Student: The target is the bacterial transcription elongation factor GreAB, from Pseudomonadota, possibly just one domain of it: MSRAFTKESTDDLVAGELPERPVPVHPNYVTPRGLEQLQARAKALQGEHEKLLAQAEEDSAAKQKLREIERDQRYLKAQLERAESVDPAGQPRDEVHFGAAVTMRGEDGKAHRFAIVGDDEADVAAGRISWASPLAKAMMGARVGDSVKWHRPAGDAEVEIVEIAYPRKS

The starting minibinder is: QTEEEAYKEFKEAFKNPKDLKELFDKMRKLFDSDEEFELFFALLLDELKEKYEDFDEEFAEKLAKSMEKYLKNR

Here is the predicted structure of the unmutated complex.
């Protein structure tokens, strides 16, 4: 298939270069809260999309924002269609699985706590990591007292599991 | 700082070693120790690799090695 046209105007150069949001090939496990958040975001984007459609014919900034929203809508639709809700309260409590809050200790002797969550719930600054991340994979199935090897781009690091907790049902 | 802002900052700063050092200096101030900074940085690289196609394993490895050198030499 040949590309007959790749550019409409100078204002569209930025929009035409937006990276597509890749959909992971691994399962889309989500917490019940994470599912609610995905659904709320999809609803919010639908509202933003409808509002901007009325503006886009005459406003290049609105056209660019609309393309961003449509990209995000495609991503969210795919993630919602493949979402598998996993309730952390039902997990085996003596092992690290999806939904665990894990306290680990690095070589500095300091404890660090991370919740293992779905891809779209991950936020490193908030202490949430994806179940598919290298650190989460390294800890998966481990018990308190185990040491695991975290494979990082700069080299392997050893971490010790100090505590495993799961939230209770509310 | 959003992950999109972090992505853009790393892509731009990597073009110039002085800019990269300044970015690492700025980020390092947010943490009590080199190890805490290193932990956060490793996790952030993994997240960015997941989200951005042109933030691939090779680029993440180059950034990680630059950070290692930064901590060793400052």
């Amino acid at each position: 298939m040949s590309r007959a046209f790749t550019k409409e105007s100078t204002d569209d150069l930025v929009a035409g270069e937006l990276p597509e949001r890749p959909v992971p090939v691994h399962p889309n496990y989500v917490t019940p809260r994470g599912l609610e958040q995905l659904q709320a975001r999809a609803k919010a984007l639908q509202g933003e999309h409808e509002k901007l459609l009325a503006q886009a014919e005459e406003d290049s900034a609105a056209k660019q924002k609309l393309r961003e929203i449509e990209r995000d809508q495609r991503y969210l639709k795919a993630q919602l269609e493949r979402a598998e809700s996993v309730d952390p309260a039902g997990q085996p409590r003596d092992e690290v699985h999806f939904g665990a809050a894990v306290t680990m200790r690095g070589e500095d002797g300091k404890a660090h706590r991370f919740a293992i969550v779905g891809d779209d719930e991950a936020d490193v600054a908030a202490g949430r990591i994806s179940w598919a991340s290298p650190l989460a994979k390294a800890m998966m199935g481990a018990r308190v007292g185990d040491s695991v090897k975290w494979h990082r781009p700069a080299g392997d690091a050893e971490v010790e599991i100090v505590e495993i907790a799961y939230p209770r049902k509310s | 700082q959003t992950e999109e802002e972090a992505y853009k900052e790393f892509k731009e700063a990597f073009k110039n070693p002085k800019d990269l050092k300044e970015l690492f200096d700025k980020m390092r101030k947010l943490f009590d120790s080199d190890e805490e900074f290193e932990l956060f940085f490793a996790l952030l690289l993994d997240e960015l690799k997941e989200k951005y196609e042109d933030f691939d394993e090779e680029f993440a490895e180059k950034l990680a090695k630059s950070m290692e050198k930064y901590l060793k030499n400052r």

Where does it sit?

Tutor: Mainly, its third helix lies against target M104, H112, F114, V124, L135 and W150, a largely nonpolar patch bordered by charged D108, K110 and R152. Every structure and outcome here is computed, with no measured affinity behind it.

Student: Each round mutates the binder, starting from the best design so far. Would A42->N leave binding unaffected?

Tutor: No, predicted binding rises greatly. In helix 3, A42 touches only target W150. Asparagine keeps that contact, reaches R152 and P153, and hydrogen-bonds to the A154 backbone, so its amide seems to suit this loop. Binder D32 and E38 also gain salt bridges with target K110 and R152. N42 carries forward.

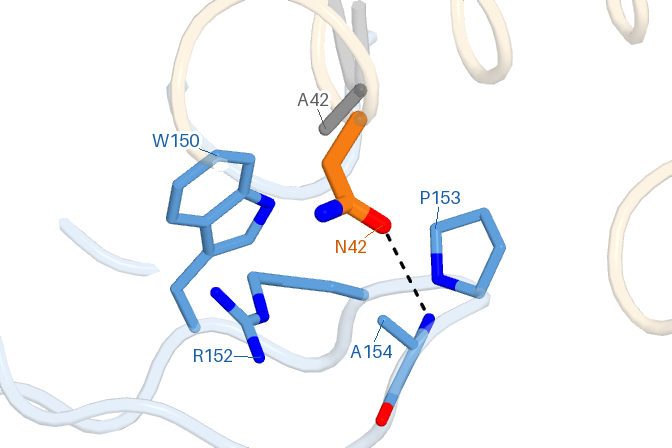
A42->N beside target W150, R152, P153 and A154, with the old side chain gray, the new one orange and target residues blue. These views use one predicted model apiece and draw its polar contacts as dashes; the text goes by what most predictions agree on, which may be fewer bonds.

Student: What is the expected affinity change for E36->D + E47->N + K49->V?

Tutor: A predicted decrease. The shorter D36 still pairs with target K110 but loses H112. N47 gives up a hydrogen bond to the D123 backbone, and V49 loses a faint contact with P153. Both newly gained salt bridges disappear too, which may contribute.

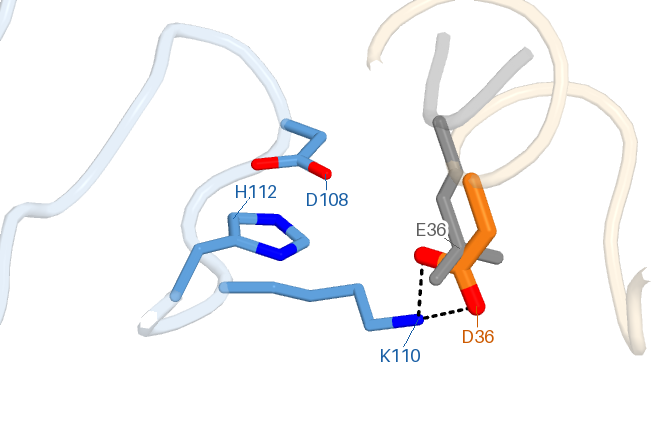
E36->D with target D108, K110 and H112.

Student: What's the verdict on L39->F + L43->K + E47->D + E50->Q?

Tutor: Very unfavourable in the prediction, with no reliable placement of the binder. L39 had rested against target H112 and W150, and L43 against F114, V124, L135 and W150. Burying lysine there is plausibly costly, but four mutations share the result.

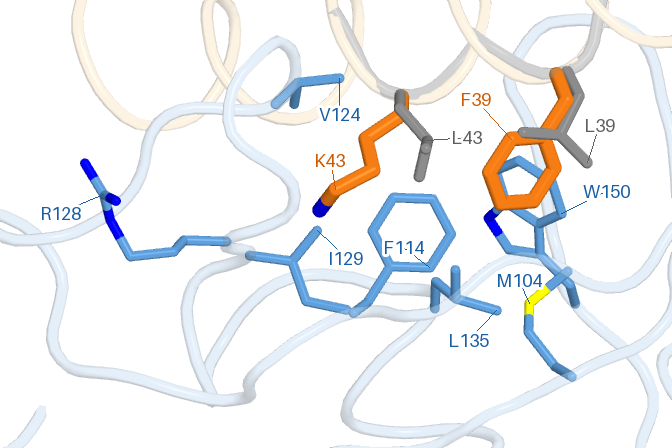
L43->K and L39->F laid onto the earlier design's pose, near target M104, F114, V124, L135 and W150.

Student: Does D32->N + F40->L + K51->N retain less affinity than the best design so far?

Tutor: Yes, it is predicted to retain less. Neutralizing loop residue D32 removes its salt bridge to target K110, and binder E36 loses its own. L40 keeps target F114 and V124 but not H112, while position 51 still only grazes P22. Lost charge pairing and packing could both matter.

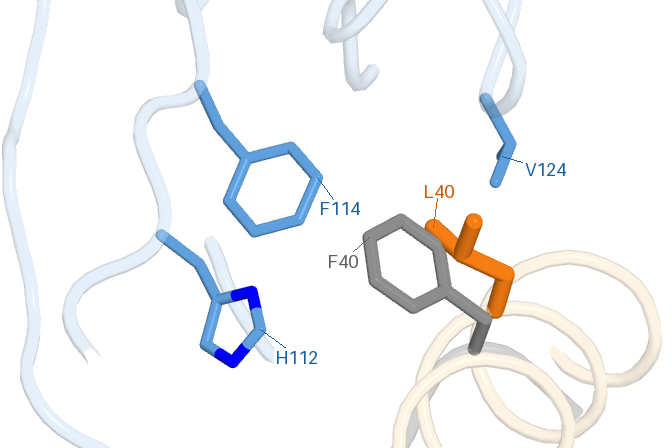
F40->L with target H112, F114 and V124.

Student: Is it true that L39->Y + K51->I + E61->I would leave binding unchanged?

Tutor: No, modelled binding drops sharply. Y39 keeps target H112 and W150 and adds V159, both isoleucines hardly touch the target, and binder D32 loses its salt bridge. These contacts don't explain so large a fall.

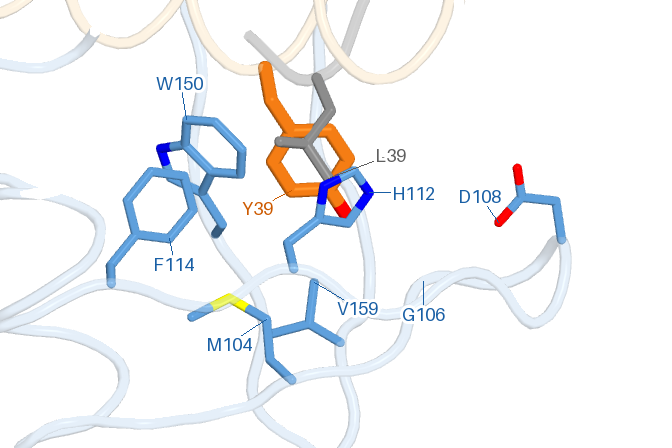
L39->Y among target M104, H112, F114, W150 and V159.

Student: What change is expected from E35->N + L43->V + A64->M?

Tutor: A large decrease, with no dependable pose predicted. E35 had touched target D108, and A64, in helix 4, sat against P153 and A154. Methionine might crowd that loop, or valine's branching might suit helix 3 poorly; the causes can't be separated.

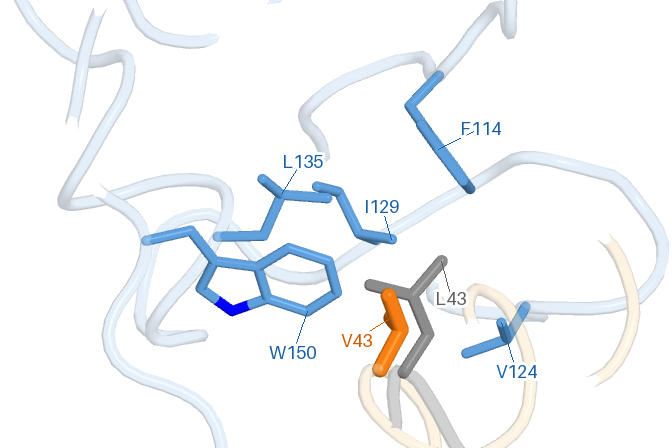
L43->V with target F114, V124, I129, L135 and W150.

Student: And the verdict on E61->K?

Tutor: Neutral: predicted binding is about the same, and E61 stays. Either side chain only brushes target P153 from helix 4, which probably explains why reversing the charge matters little.

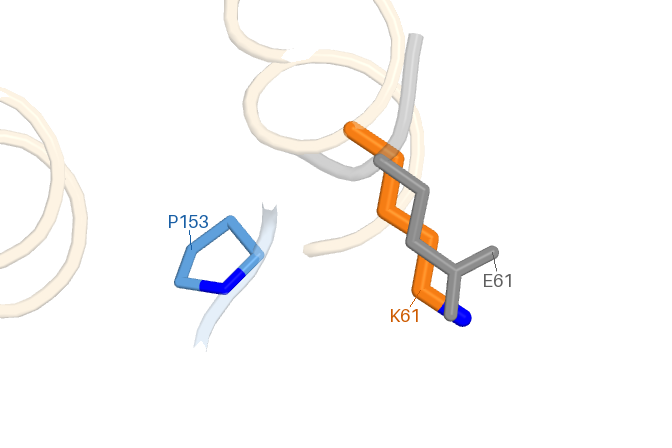
E61->K beside target P153.

Student: Does E36->K + L39->F + D46->K hold less affinity?

Tutor: Yes, far less by prediction, and the binder finds no convincing pose. K36 replaces an acidic partner of target K110 with a like charge, F39 adds bulk beside H112 and W150, and K46 replaces an aspartate resting on P134 and P153. Any could be responsible.

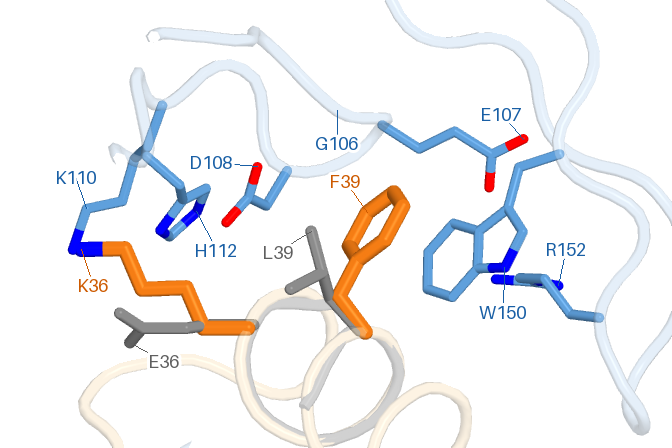
L39->F and E36->K laid onto the earlier design's pose, near target D108, K110, H112 and W150.

Student: Would E36->L + F40->Q + D46->F + E61->Y leave binding as it is?

Tutor: No, computed binding falls steeply, and the pose shifts. L36 cannot pair with target K110, and Q40 loses H112 and F114. F46 reaches A132 and S133, and Y61 meets A154, but binder N42 loses its hydrogen bond and D32 its salt bridge. The new packing apparently cannot compensate.

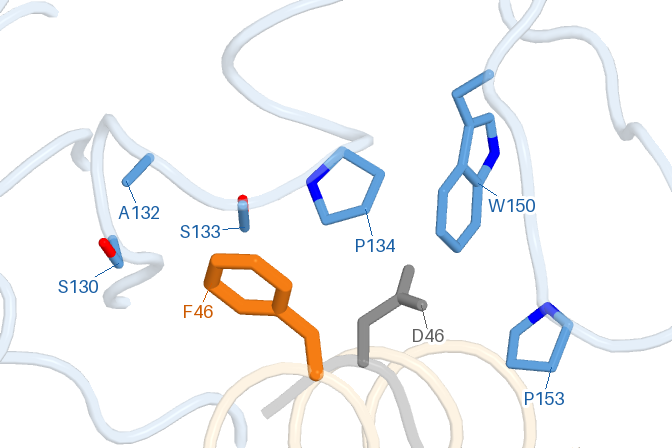
D46->F with target A132, S133, P134, W150 and P153.

Student: How should affinity change with L43->I + L45->P + E47->K?

Tutor: A large decrease is predicted, with no trustworthy pose. L45 had touched target P153, and E47 had bonded to the D123 backbone. Proline could disrupt helix 3, and lysine reverses a charge, so isoleucine alone can't be blamed.

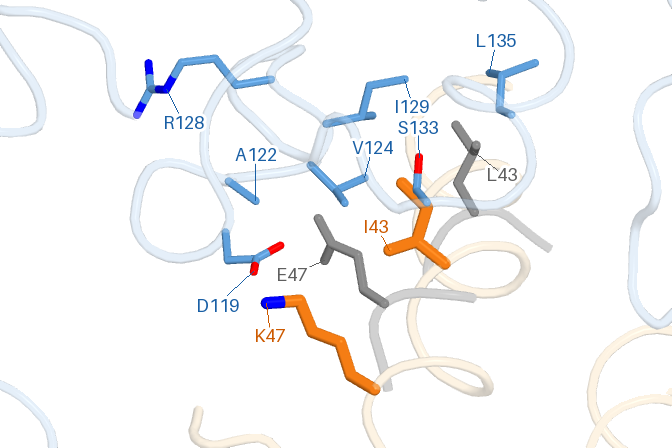
L43->I and E47->K near target D119, A122, V124, S133 and L135.

Student: What's the verdict on L43->W?

Tutor: Strongly unfavourable for predicted binding, again without a credible pose. This mutation stands alone, and it suggests that tryptophan is too bulky for the space leucine occupies among target F114, V124, L135 and W150.

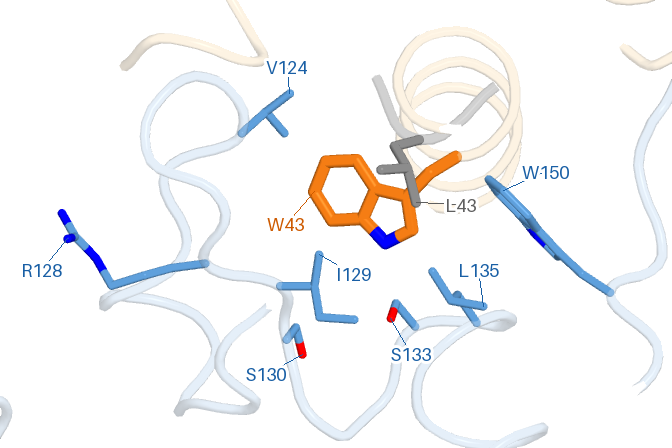
L43->W among target V124, I129, S133, L135 and W150.

Student: Does E35->Y + E38->D + E47->S retain less affinity?

Tutor: No, it is predicted to hold more. Where E35 touched only target D108, tyrosine also covers G106, E107 and H112 and hydrogen-bonds to the E107 backbone. D38 keeps the R152 salt bridge, and binder L39 gains M104 and F114. Broader packing may outweigh losing both K110 bridges and position 47's hydrogen bond. All three carry forward.

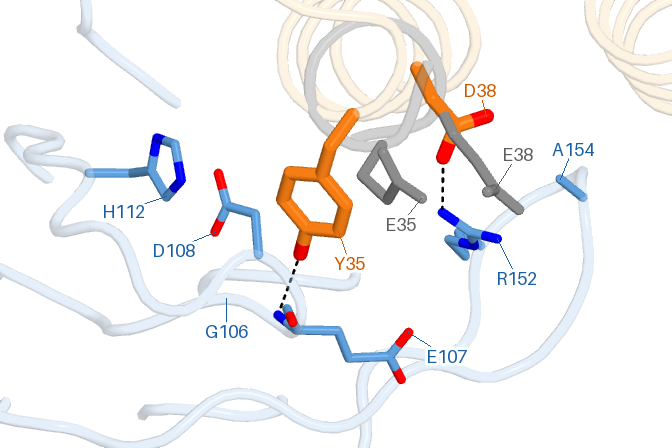
E35->Y and E38->D with target G106, E107, D108, H112 and R152.

Student: Is it true that E36->M + L39->A + F40->Y + D54->E would make no difference?

Tutor: No, predicted binding drops. A39 keeps only target W150, losing M104, H112 and F114, and binder Y35 loses its hydrogen bond. M36 reaches F114 and V124, Y40 loses A125, and position 54 stays clear of the target. Thinner packing at 39 is a plausible cause.

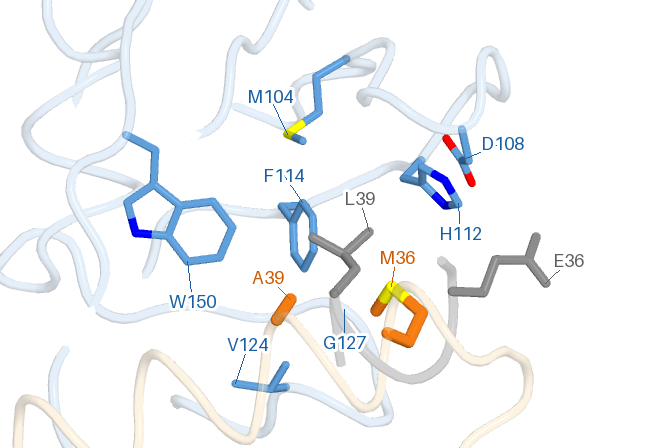
L39->A and E36->M with target M104, H112, F114, V124 and W150.

Student: What is the expected change for E3->D + D46->E + E50->L + E53->P?

Tutor: An increase in predicted affinity. The longer E46 hydrogen-bonds to target W150 and the L135 backbone, which D46 did not reach here. L50 settles against A132 and S133, and loop residue P53 meets P22. In helix 1, D3 withdraws from the like-charged D123. Together these seem to outweigh binder N42's lost hydrogen bond, and all four carry forward.

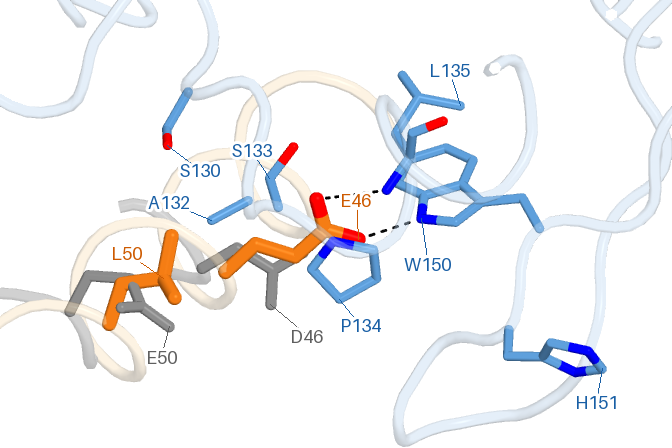
D46->E and E50->L with target A132, S133, P134, L135 and W150.

Student: What's the verdict on L39->E + L50->F + E61->D?

Tutor: Unfavourable, with much weaker modelled binding. E39 hydrogen-bonds to target H112 but abandons leucine's packing against M104, F114 and W150, and a charge probably suits that nonpolar patch badly. F50 adds H26, while D61 loses P153.

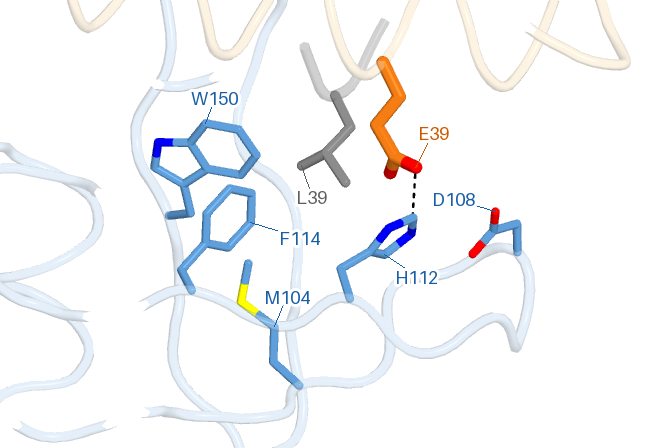
L39->E with target M104, D108, H112, F114 and W150.

Student: Does Y35->K + L43->A + E68->I retain less affinity?

Tutor: No, the prediction gives it more, and all three are kept. K35 touches only target D108, though their charges are complementary. A43 keeps only V124, I68 in helix 4 packs against A154, and binder D3 hydrogen-bonds to the V124 backbone. With so much packing lost, the contacts don't fully explain the gain. Alanine fits helices well and may let this one settle, but its effect isn't isolated.

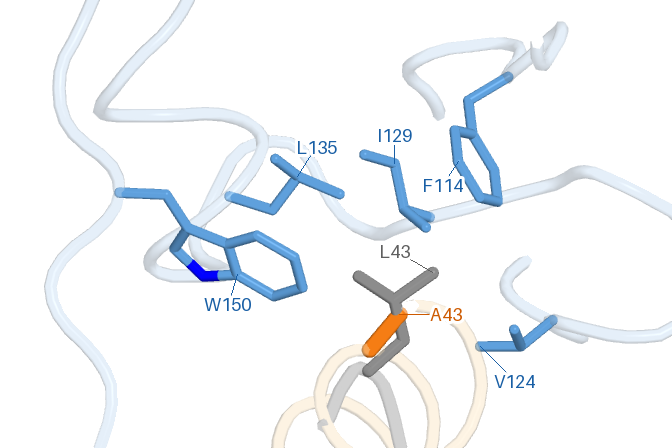
L43->A with target F114, V124, I129, L135 and W150.

Student: Which design is best overall?

Tutor: That last one, predicted to bind far better than the start, with a confidently modelled interface: QTDEEAYKEFKEAFKNPKDLKELFDKMRKLFDSDKEFDLFFNALLESLKLKYPDFDEEFAEKLAKSMIKYLKNR

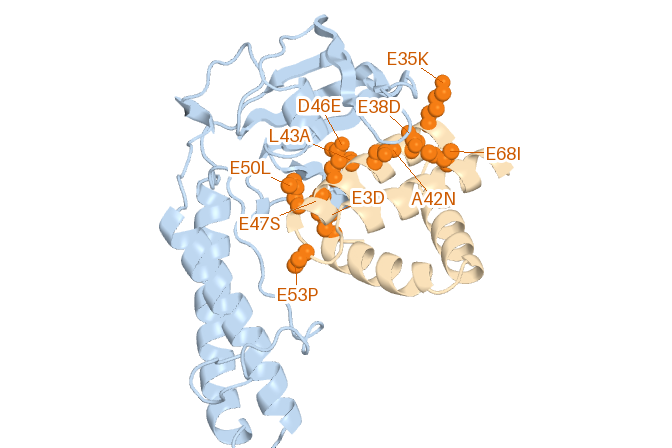
The final complex, with the target pale blue, the binder pale orange and side chains that differ from the start as orange spheres.

Student: So what does this target want from a binder?

Tutor: The predictions favor a helix with leucine at 39 against target H112, F114 and W150, and phenylalanine at 40 and alanine or leucine at 43 against V124. Around these, they favor asparagine at 42 beside W150 and R152, glutamate at 46 for hydrogen bonds to W150 and L135, and acids at 32, 36 and 38 facing K110 and R152. Nonpolar L50, P53 and I68 extend the edges. Only N42's benefit is isolated; the other gains come in groups.

The clearest thing to avoid is tryptophan at 43. From combined mutations, the predictions also caution against lysine, valine or isoleucine there, replacing L39, putting lysine opposite target K110, and placing proline within helix 3.